Interviewer: Which surface does this 80-residue minibinder cover on its target, a pentapeptide repeat protein from Microseira wollei?

Target sequence: MLNNADLRNAQLDGVKLVIADLSNADLTHASWRKAKLMGAILRDSNLSGADLSYADLSDADLRNAKLVGAKLVGANLSAADLSGADLSGANLEGAELSDAKL

Starting binder: SPYTKEDFEEFFRHSERVARRKTTREDLEAVVDAGREQLLFMLENRDPDLEIDPEALIRRHDDMMAEIIRDFRAAQAASQ

This is the structural model for those sequences.
Amino acid sequence: MLNNADLRNAQLDGVKLVIADLSNADLTHASWRKAKLMGAILRDSNLSGADLSYADLSDADLRNAKLVGAKLVGANLSAADLSGADLSGANLEGAELSDAKL
Amino acid sequence: SPYTKEDFEEFFRHSERVARRKTTREDLEAVVDAGREQLLFMLENRDPDLEIDPEALIRRHDDMMAEIIRDFRAAQAASQ
């Protein structure tokens, strides 16, 4: 139950938060390497500076999320909804974006 | 804010879409289990004025996921 949560700088590598409601959460600089976030609800969240490298964000709801400077290297963003998201400075090298909505 | 009727309808659409895209049994099971836990949380935090039957919504979720699991197994068998 992590909507509106303050999880700045959290160490969350490899966690499973499938379909979890993380809307409006402050996740700046959190580490999410290899996390299972399939279908996670990240609407209006702040993921600026977060490390999401190799995370599974397939089908995630990232509408209006802030991803400024986020590391998304090798992340699975298939079918994710990134409408309105701020990806300024994000590193998407090797990310999978099939069917993602930008 | 408490979850509204529209939030529940969006949840059902979202969880079905996510589940139907999974290609491994492990990922499908994770979505099914996590979806059920998310539904229970939404029921506990719903608008108190909603006229809903929590057990009916739980049954709806379980029935929906059972159908998806059957479809997944059939597709897996056809490709094997």

Designer: Its first two helices lie across a patch of loops. The target offers hydrophobic Met1, Val18, Ile19 and Met38, acidic Asp21 and Asp59, and basic Arg43 and Arg63. All structures and binding outcomes here are computed, not measured. Each variant is compared with the incumbent, the best design so far.

Interviewer: Do the binder mutations Y3F and Q38M leave predicted binding unchanged?

Designer: No, it drops sharply. Phenylalanine lacks the hydroxyl that lets loop residue Tyr3 hydrogen-bond to target Asp21, and methionine replaces the helix 2 glutamine resting on target Ile19. The variant cannot be placed reliably, so its contacts are unknown.

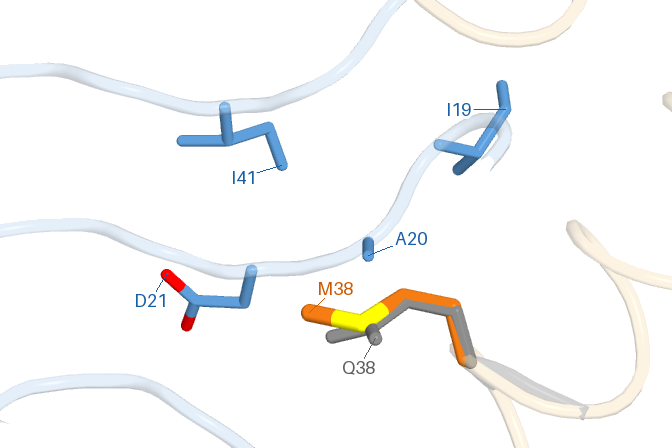
Q38M overlaid on the earlier pose near target Ile19 and Asp21, with the old side chain gray, the new orange and target residues blue. The close-ups each come from a single predicted structure, whose polar contacts are dashed; the text follows the consensus of the predictions, so the two can differ.

Interviewer: Describe the change in predicted affinity from E10Y, K22Y and D27W.

Designer: It falls steeply, and the pose is uncertain. In the incumbent, Glu10 forms salt bridges with target Arg43 and Arg63, Lys22 with target Asp59, and Asp27 with target Lys36. Neutral aromatics cannot reproduce that charge pairing.

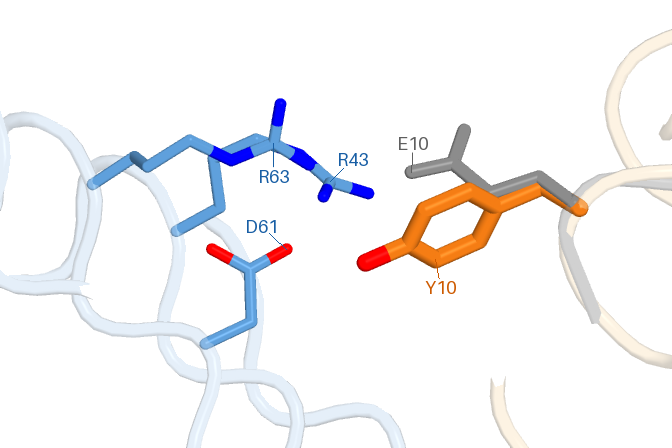
E10Y overlaid on the earlier pose, beside target Arg43, Asp61 and Arg63.

Interviewer: With R17F and D27Y, would you expect a stronger or weaker binder?

Designer: Much weaker, with no dependable placement predicted. Arg17, on helix 1, pairs with target Asp59 and hydrogen-bonds to the target's Ala79 backbone. Phenylalanine can do neither, and binder position 27 loses its charge too.

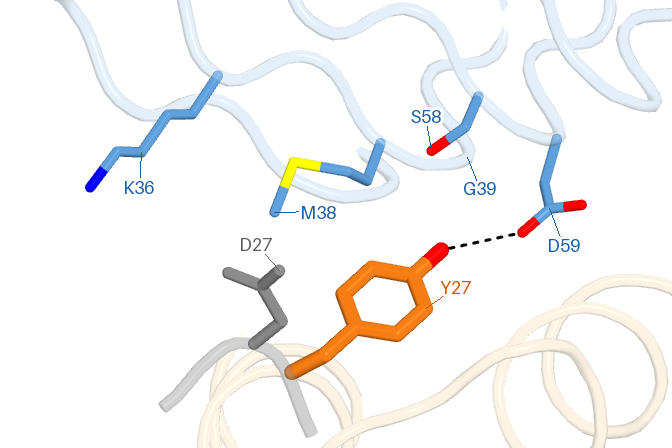
D27Y near target Lys36 and Met38.

Interviewer: Tell me what R17N and F41E do to predicted affinity.

Designer: They lower it greatly and leave the docking unresolved. Asparagine lacks arginine's reach and charge, while glutamate puts an acid where the binder's Phe41 covers target Met1. Either could be responsible.

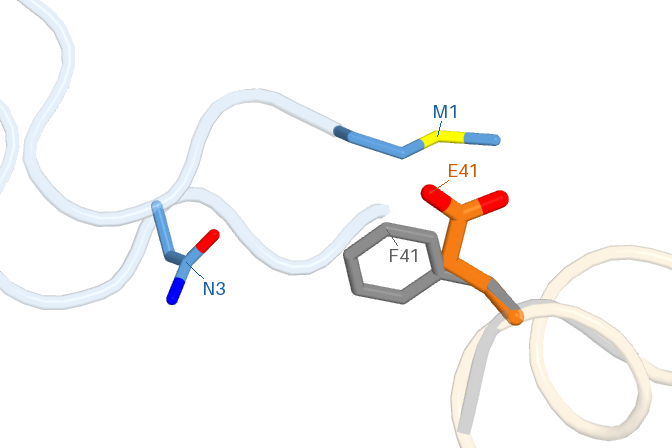
F41E overlaid on the earlier pose, near target Met1 and Asn3.

Interviewer: Is predicted binding the same after K22A and A34K?

Designer: No, it is far lower, without a trustworthy pose. Alanine removes the loop lysine that touches target Met38, Ser58 and Asp59. On helix 2, a long charged chain replaces a methyl against target Val18, probably a poor match.

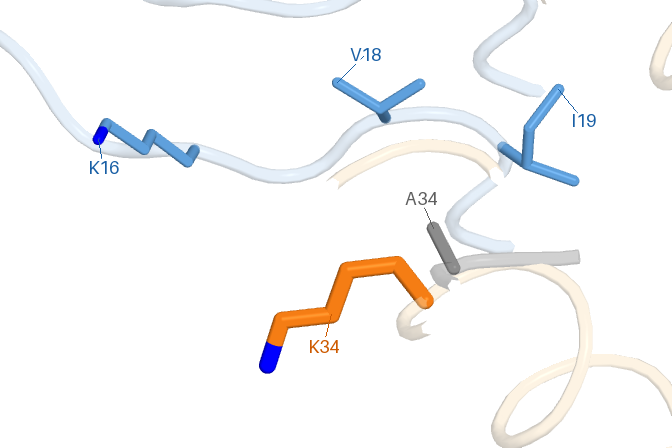
A34K near target Lys16, Val18 and Ile19.

Interviewer: How does predicted affinity respond to Y3A, E10S and R17L?

Designer: It falls a long way. None of the new side chains keeps a lasting contact, so their links to target Asp21, Arg43, Arg63 and Asp59 disappear. Binder Val31 also leaves target Ile19, suggesting a wider loosening.

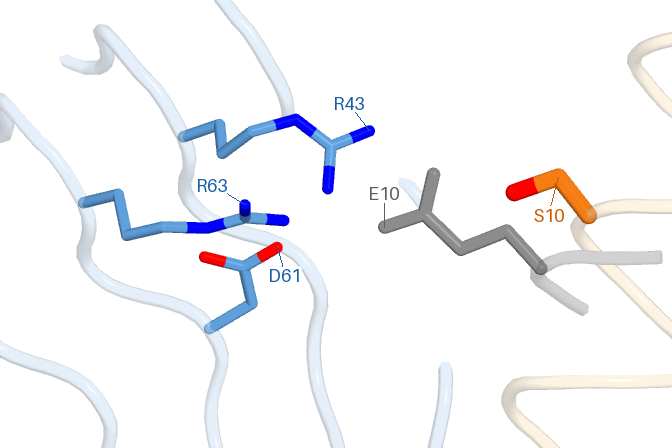
E10S beside target Arg43, Asp61 and Arg63.

Interviewer: Would R17S with A30Q bind more strongly or more weakly?

Designer: Far more weakly, by prediction, and the pose is doubtful. Serine is too short and uncharged to replace arginine at target Asp59. Glutamine enlarges a helix 2 alanine that only grazes target Val18 and Met38.

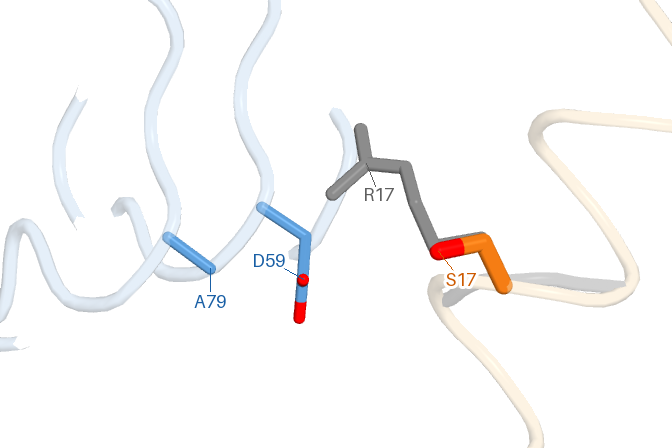
R17S overlaid on the earlier pose, near target Asp59 and Ala79.

Interviewer: What do V18R, A30F and F41Y do to modelled affinity?

Designer: They cut it heavily, and no convincing complex emerges. The binder's Val18 nestles against target Ile19, Gly39 and Asp59, where arginine may be too large. The other mutations add a ring near target Met38 and a hydroxyl near target Met1.

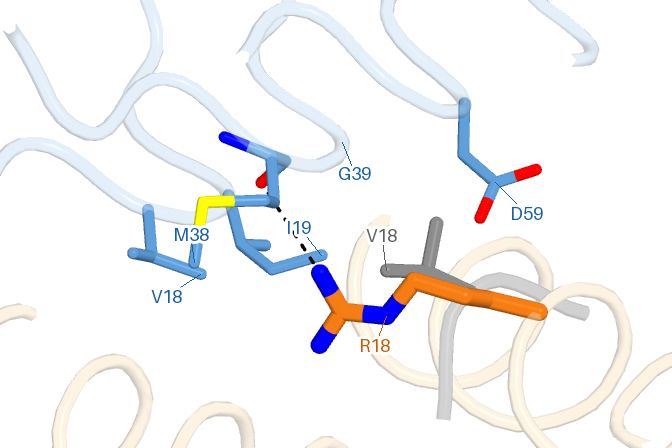
V18R among target Ile19, Met38, Gly39 and Asp59.

Interviewer: Do D7A, R25K and P54D leave predicted binding where it is?

Designer: No, it goes up, and this variant becomes the incumbent. These positions, on helices 1, 2 and 3 respectively, make no persistent target contact before or after. Binder Arg17 even loses its salt bridge to target Asp59, so the contacts don't explain the gain.

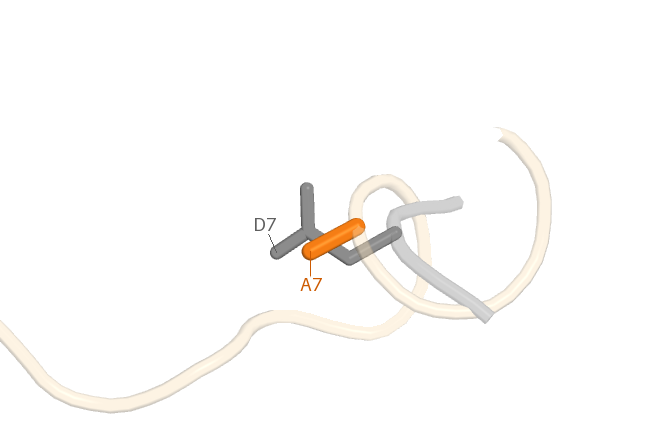
D7A, with no target residue close enough to be drawn.

Interviewer: Describe the predicted effect of E10S and D27S.

Designer: Affinity is predicted to fall sharply. The serines drop the salt bridges to target Arg63 and Lys36 and the packing on target Met38, while binder Gln38 leaves target Ile19. Removing Glu10's charge near target Asp61 might ease repulsion, but apparently not enough.

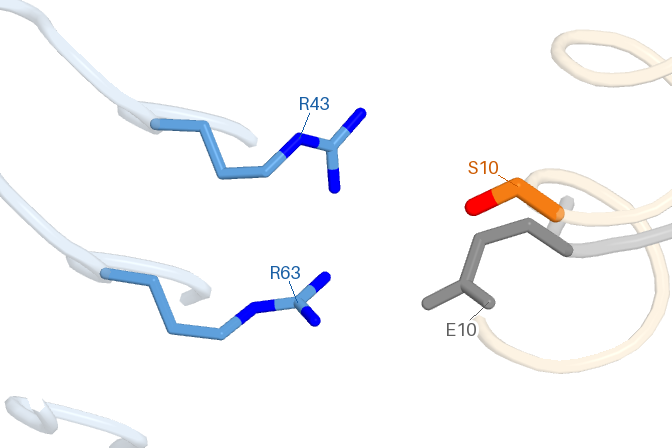
E10S near target Arg43 and Arg63.

Interviewer: Would you expect E10W, H14N and F41I to strengthen or weaken binding?

Designer: The prediction is much weaker. Tryptophan reaches target Ile41 but gives up the Arg63 salt bridge. On helix 1, His14 hydrogen-bonds to the target's Gly39 backbone and lies against Gly39 and Ile41, whereas asparagine just brushes Gly39. Isoleucine still covers target Met1 and binder Arg17 regains target Asp59, so I suspect the losses at 10 and 14.

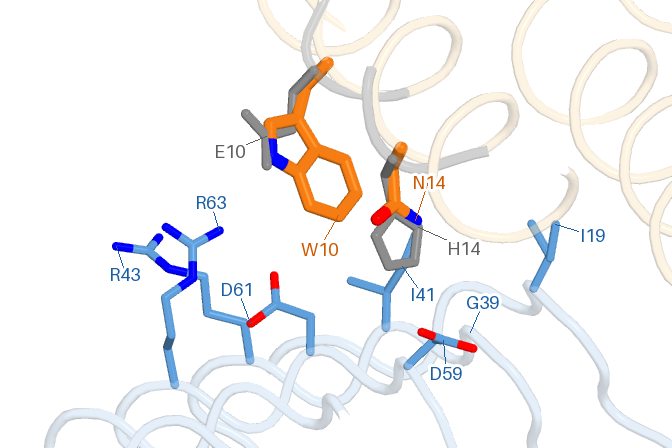
E10W and H14N near target Gly39, Ile41 and Arg63.

Interviewer: Tell me what R21K, K22S and A30M do to predicted affinity.

Designer: They lower it substantially. At the end of helix 1, Lys21 preserves the salt bridge to target Asp59 but loses arginine's packing on target Ala79. Ser22 lets go of target Ser58 and Asp59. Met30 gains contact with target Lys16 and Lys36, which seemingly cannot compensate.

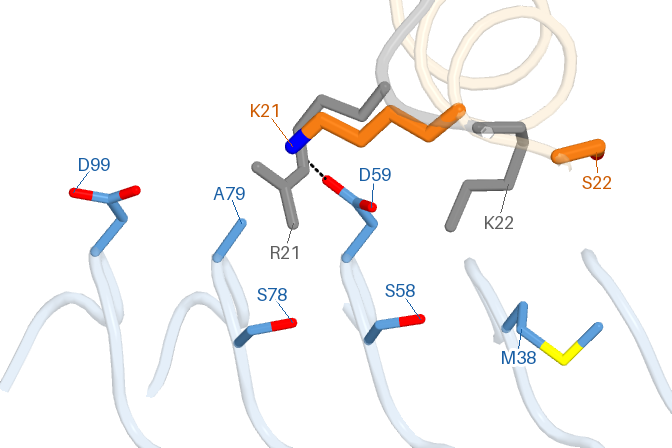
R21K and K22S near target Ser58, Asp59 and Ala79.

Interviewer: Does predicted binding hold steady with R21D, A30N and V31E?

Designer: No, it plunges, and the binder's placement is unclear. Aspartate reverses the charge facing target Asp59, while glutamate replaces a valine resting on hydrophobic target Ile19. Both look unfavorable, though neither can be separated from A30N.

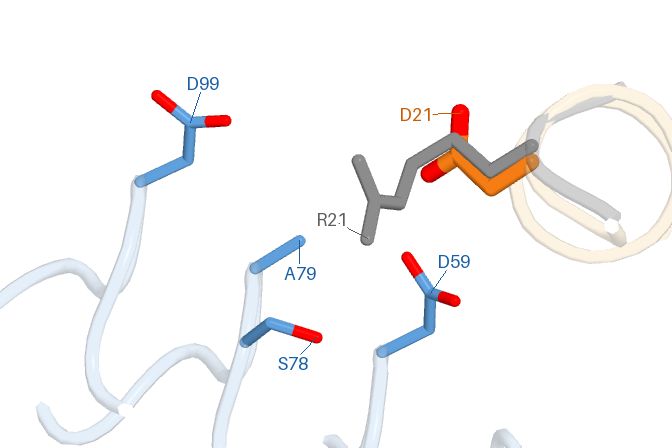
R21D overlaid on the earlier pose, near target Asp59 and Ala79.

Interviewer: How does predicted affinity change with S15V and A34G?

Designer: It rises, making this the incumbent. On helix 1, Ser15 only skims target Ile19, while valine sits against it. Gly34 gives up most of alanine's contact with target Val18, but binder Val31 now meets that residue. The hydrophobic surfaces may fit more closely, though neither mutation earns the credit alone.

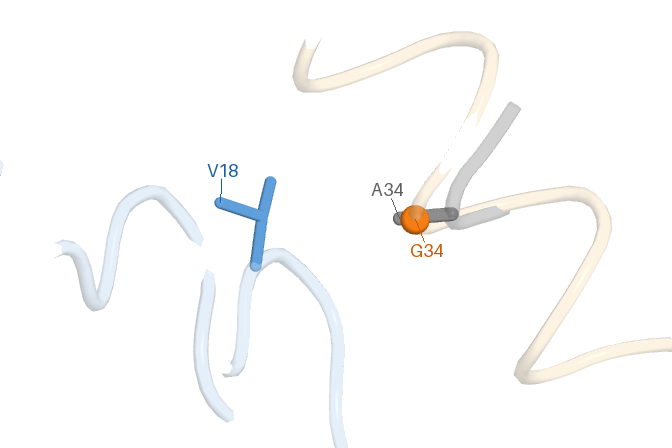
A34G beside target Val18.

Interviewer: Would K22Y and G34I make a stronger or weaker binder?

Designer: A far weaker one, as modelled. Tyr22 touches target Met38, Ser58 and Asp59, but a hydrogen bond replaces the Asp59 salt bridge. Ile34 contacts the target from Leu17 through Ala20. Meanwhile binder Tyr3 loses target Asp21, and binder Glu10 loses target Arg43. The added bulk may shift the binder, costing polar contacts elsewhere.

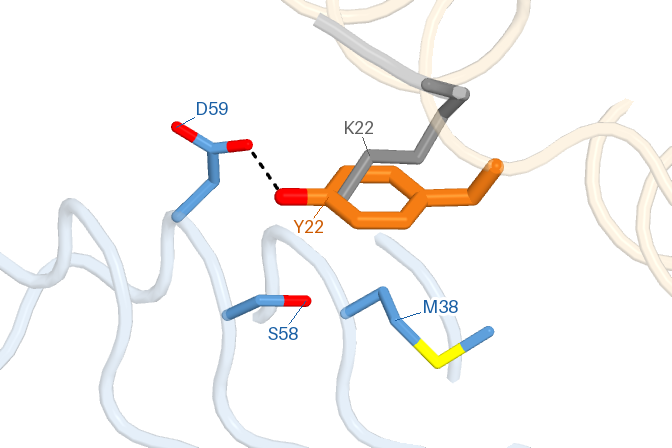
K22Y beside target Met38, Ser58 and Asp59.

Interviewer: What do K22Y and Q38N do to predicted affinity?

Designer: They reduce it greatly. Here Tyr22 retains only target Met38. The incumbent's Gln38 lies along target Ile19, Ala20 and Asp21, hydrogen-bonding to the Asp21 backbone. The shorter asparagine bonds to the Ile19 backbone instead and loses that packing. Binder Val15 also leaves target Ile19.

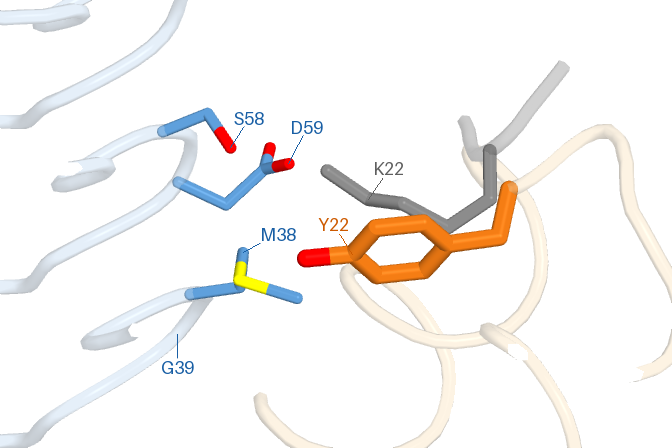
K22Y near target Met38, Gly39, Ser58 and Asp59.

Interviewer: Do H14Q and V18W leave predicted binding unchanged?

Designer: No, it goes far down, with no credible pose. Glutamine can hydrogen-bond but lacks histidine's ring against target Gly39 and Ile41. Tryptophan may overfill the neighboring space by target Ile19, as I suspected for arginine.

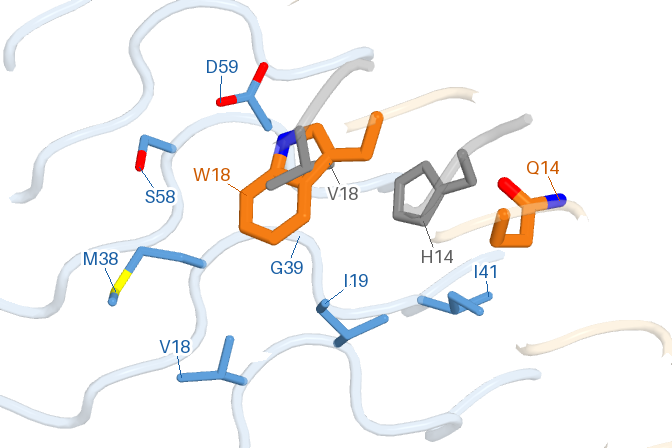
V18W and H14Q near target Ile19, Gly39 and Ile41.

Interviewer: Describe the change in predicted affinity from H14T, A30W and Q38L.

Designer: It falls steeply, and the docking is unreliable. Threonine is probably too short to reach the target's Gly39 backbone, and leucine's side chain cannot hydrogen-bond to target Asp21. Tryptophan adds considerable bulk near target Val18 and Met38.

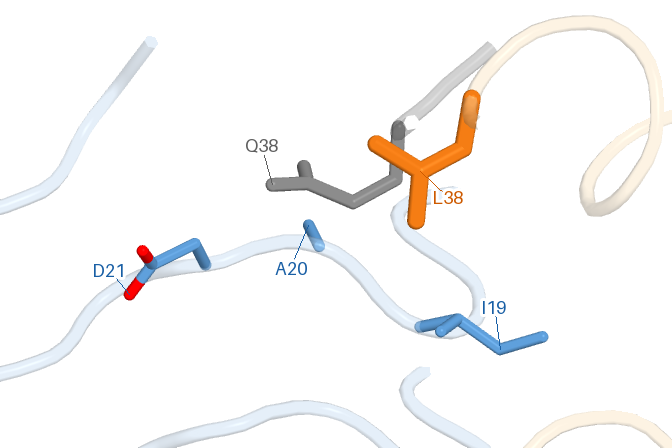
Q38L beside target Ile19, Ala20 and Asp21.

Interviewer: Which design is best overall?

Designer: The one carrying D7A, S15V, R25K, A34G and P54D. It is predicted to bind far better than the start, with a confidently modelled interface.

Final sequence: SPYTKEAFEEFFRHVERVARRKTTKEDLEAVVDGGREQLLFMLENRDPDLEIDDEALIRRHDDMMAEIIRDFRAAQAASQ

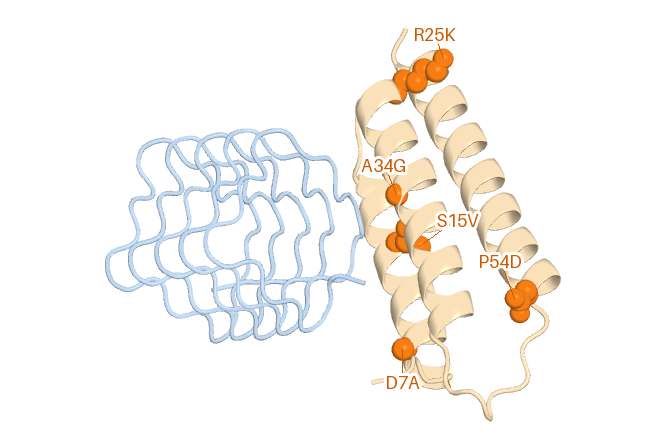
The final complex, target pale blue and binder pale orange, with side chains that differ from the start as orange spheres.

Interviewer: What does this target want from a binder?

Designer: The predictions favor compact hydrophobic side chains around the target's Val18 and Ile19, supplied by binder Val15, Val18 and Val31, with small residues at binder positions 30 and 34. Binder Phe41 and Asn45 cover target Met1, and Asp27 rests on target Met38.

They also favor matched charges: binder Arg17, Arg21 and Lys22 around target Asp59, and binder Glu10 facing target Arg43 and Arg63. Hydrogen bonds run from binder His14 to the target's Gly39 backbone, and from binder Tyr3 and Gln38 to target Asp21.

Because the mutations come in groups, each preference is an inference. Still, the predictions argue against neutralizing or reversing those charges, putting charge against the hydrophobic patch, or adding bulk at binder positions 18, 30 and 34, even when it brings new contacts.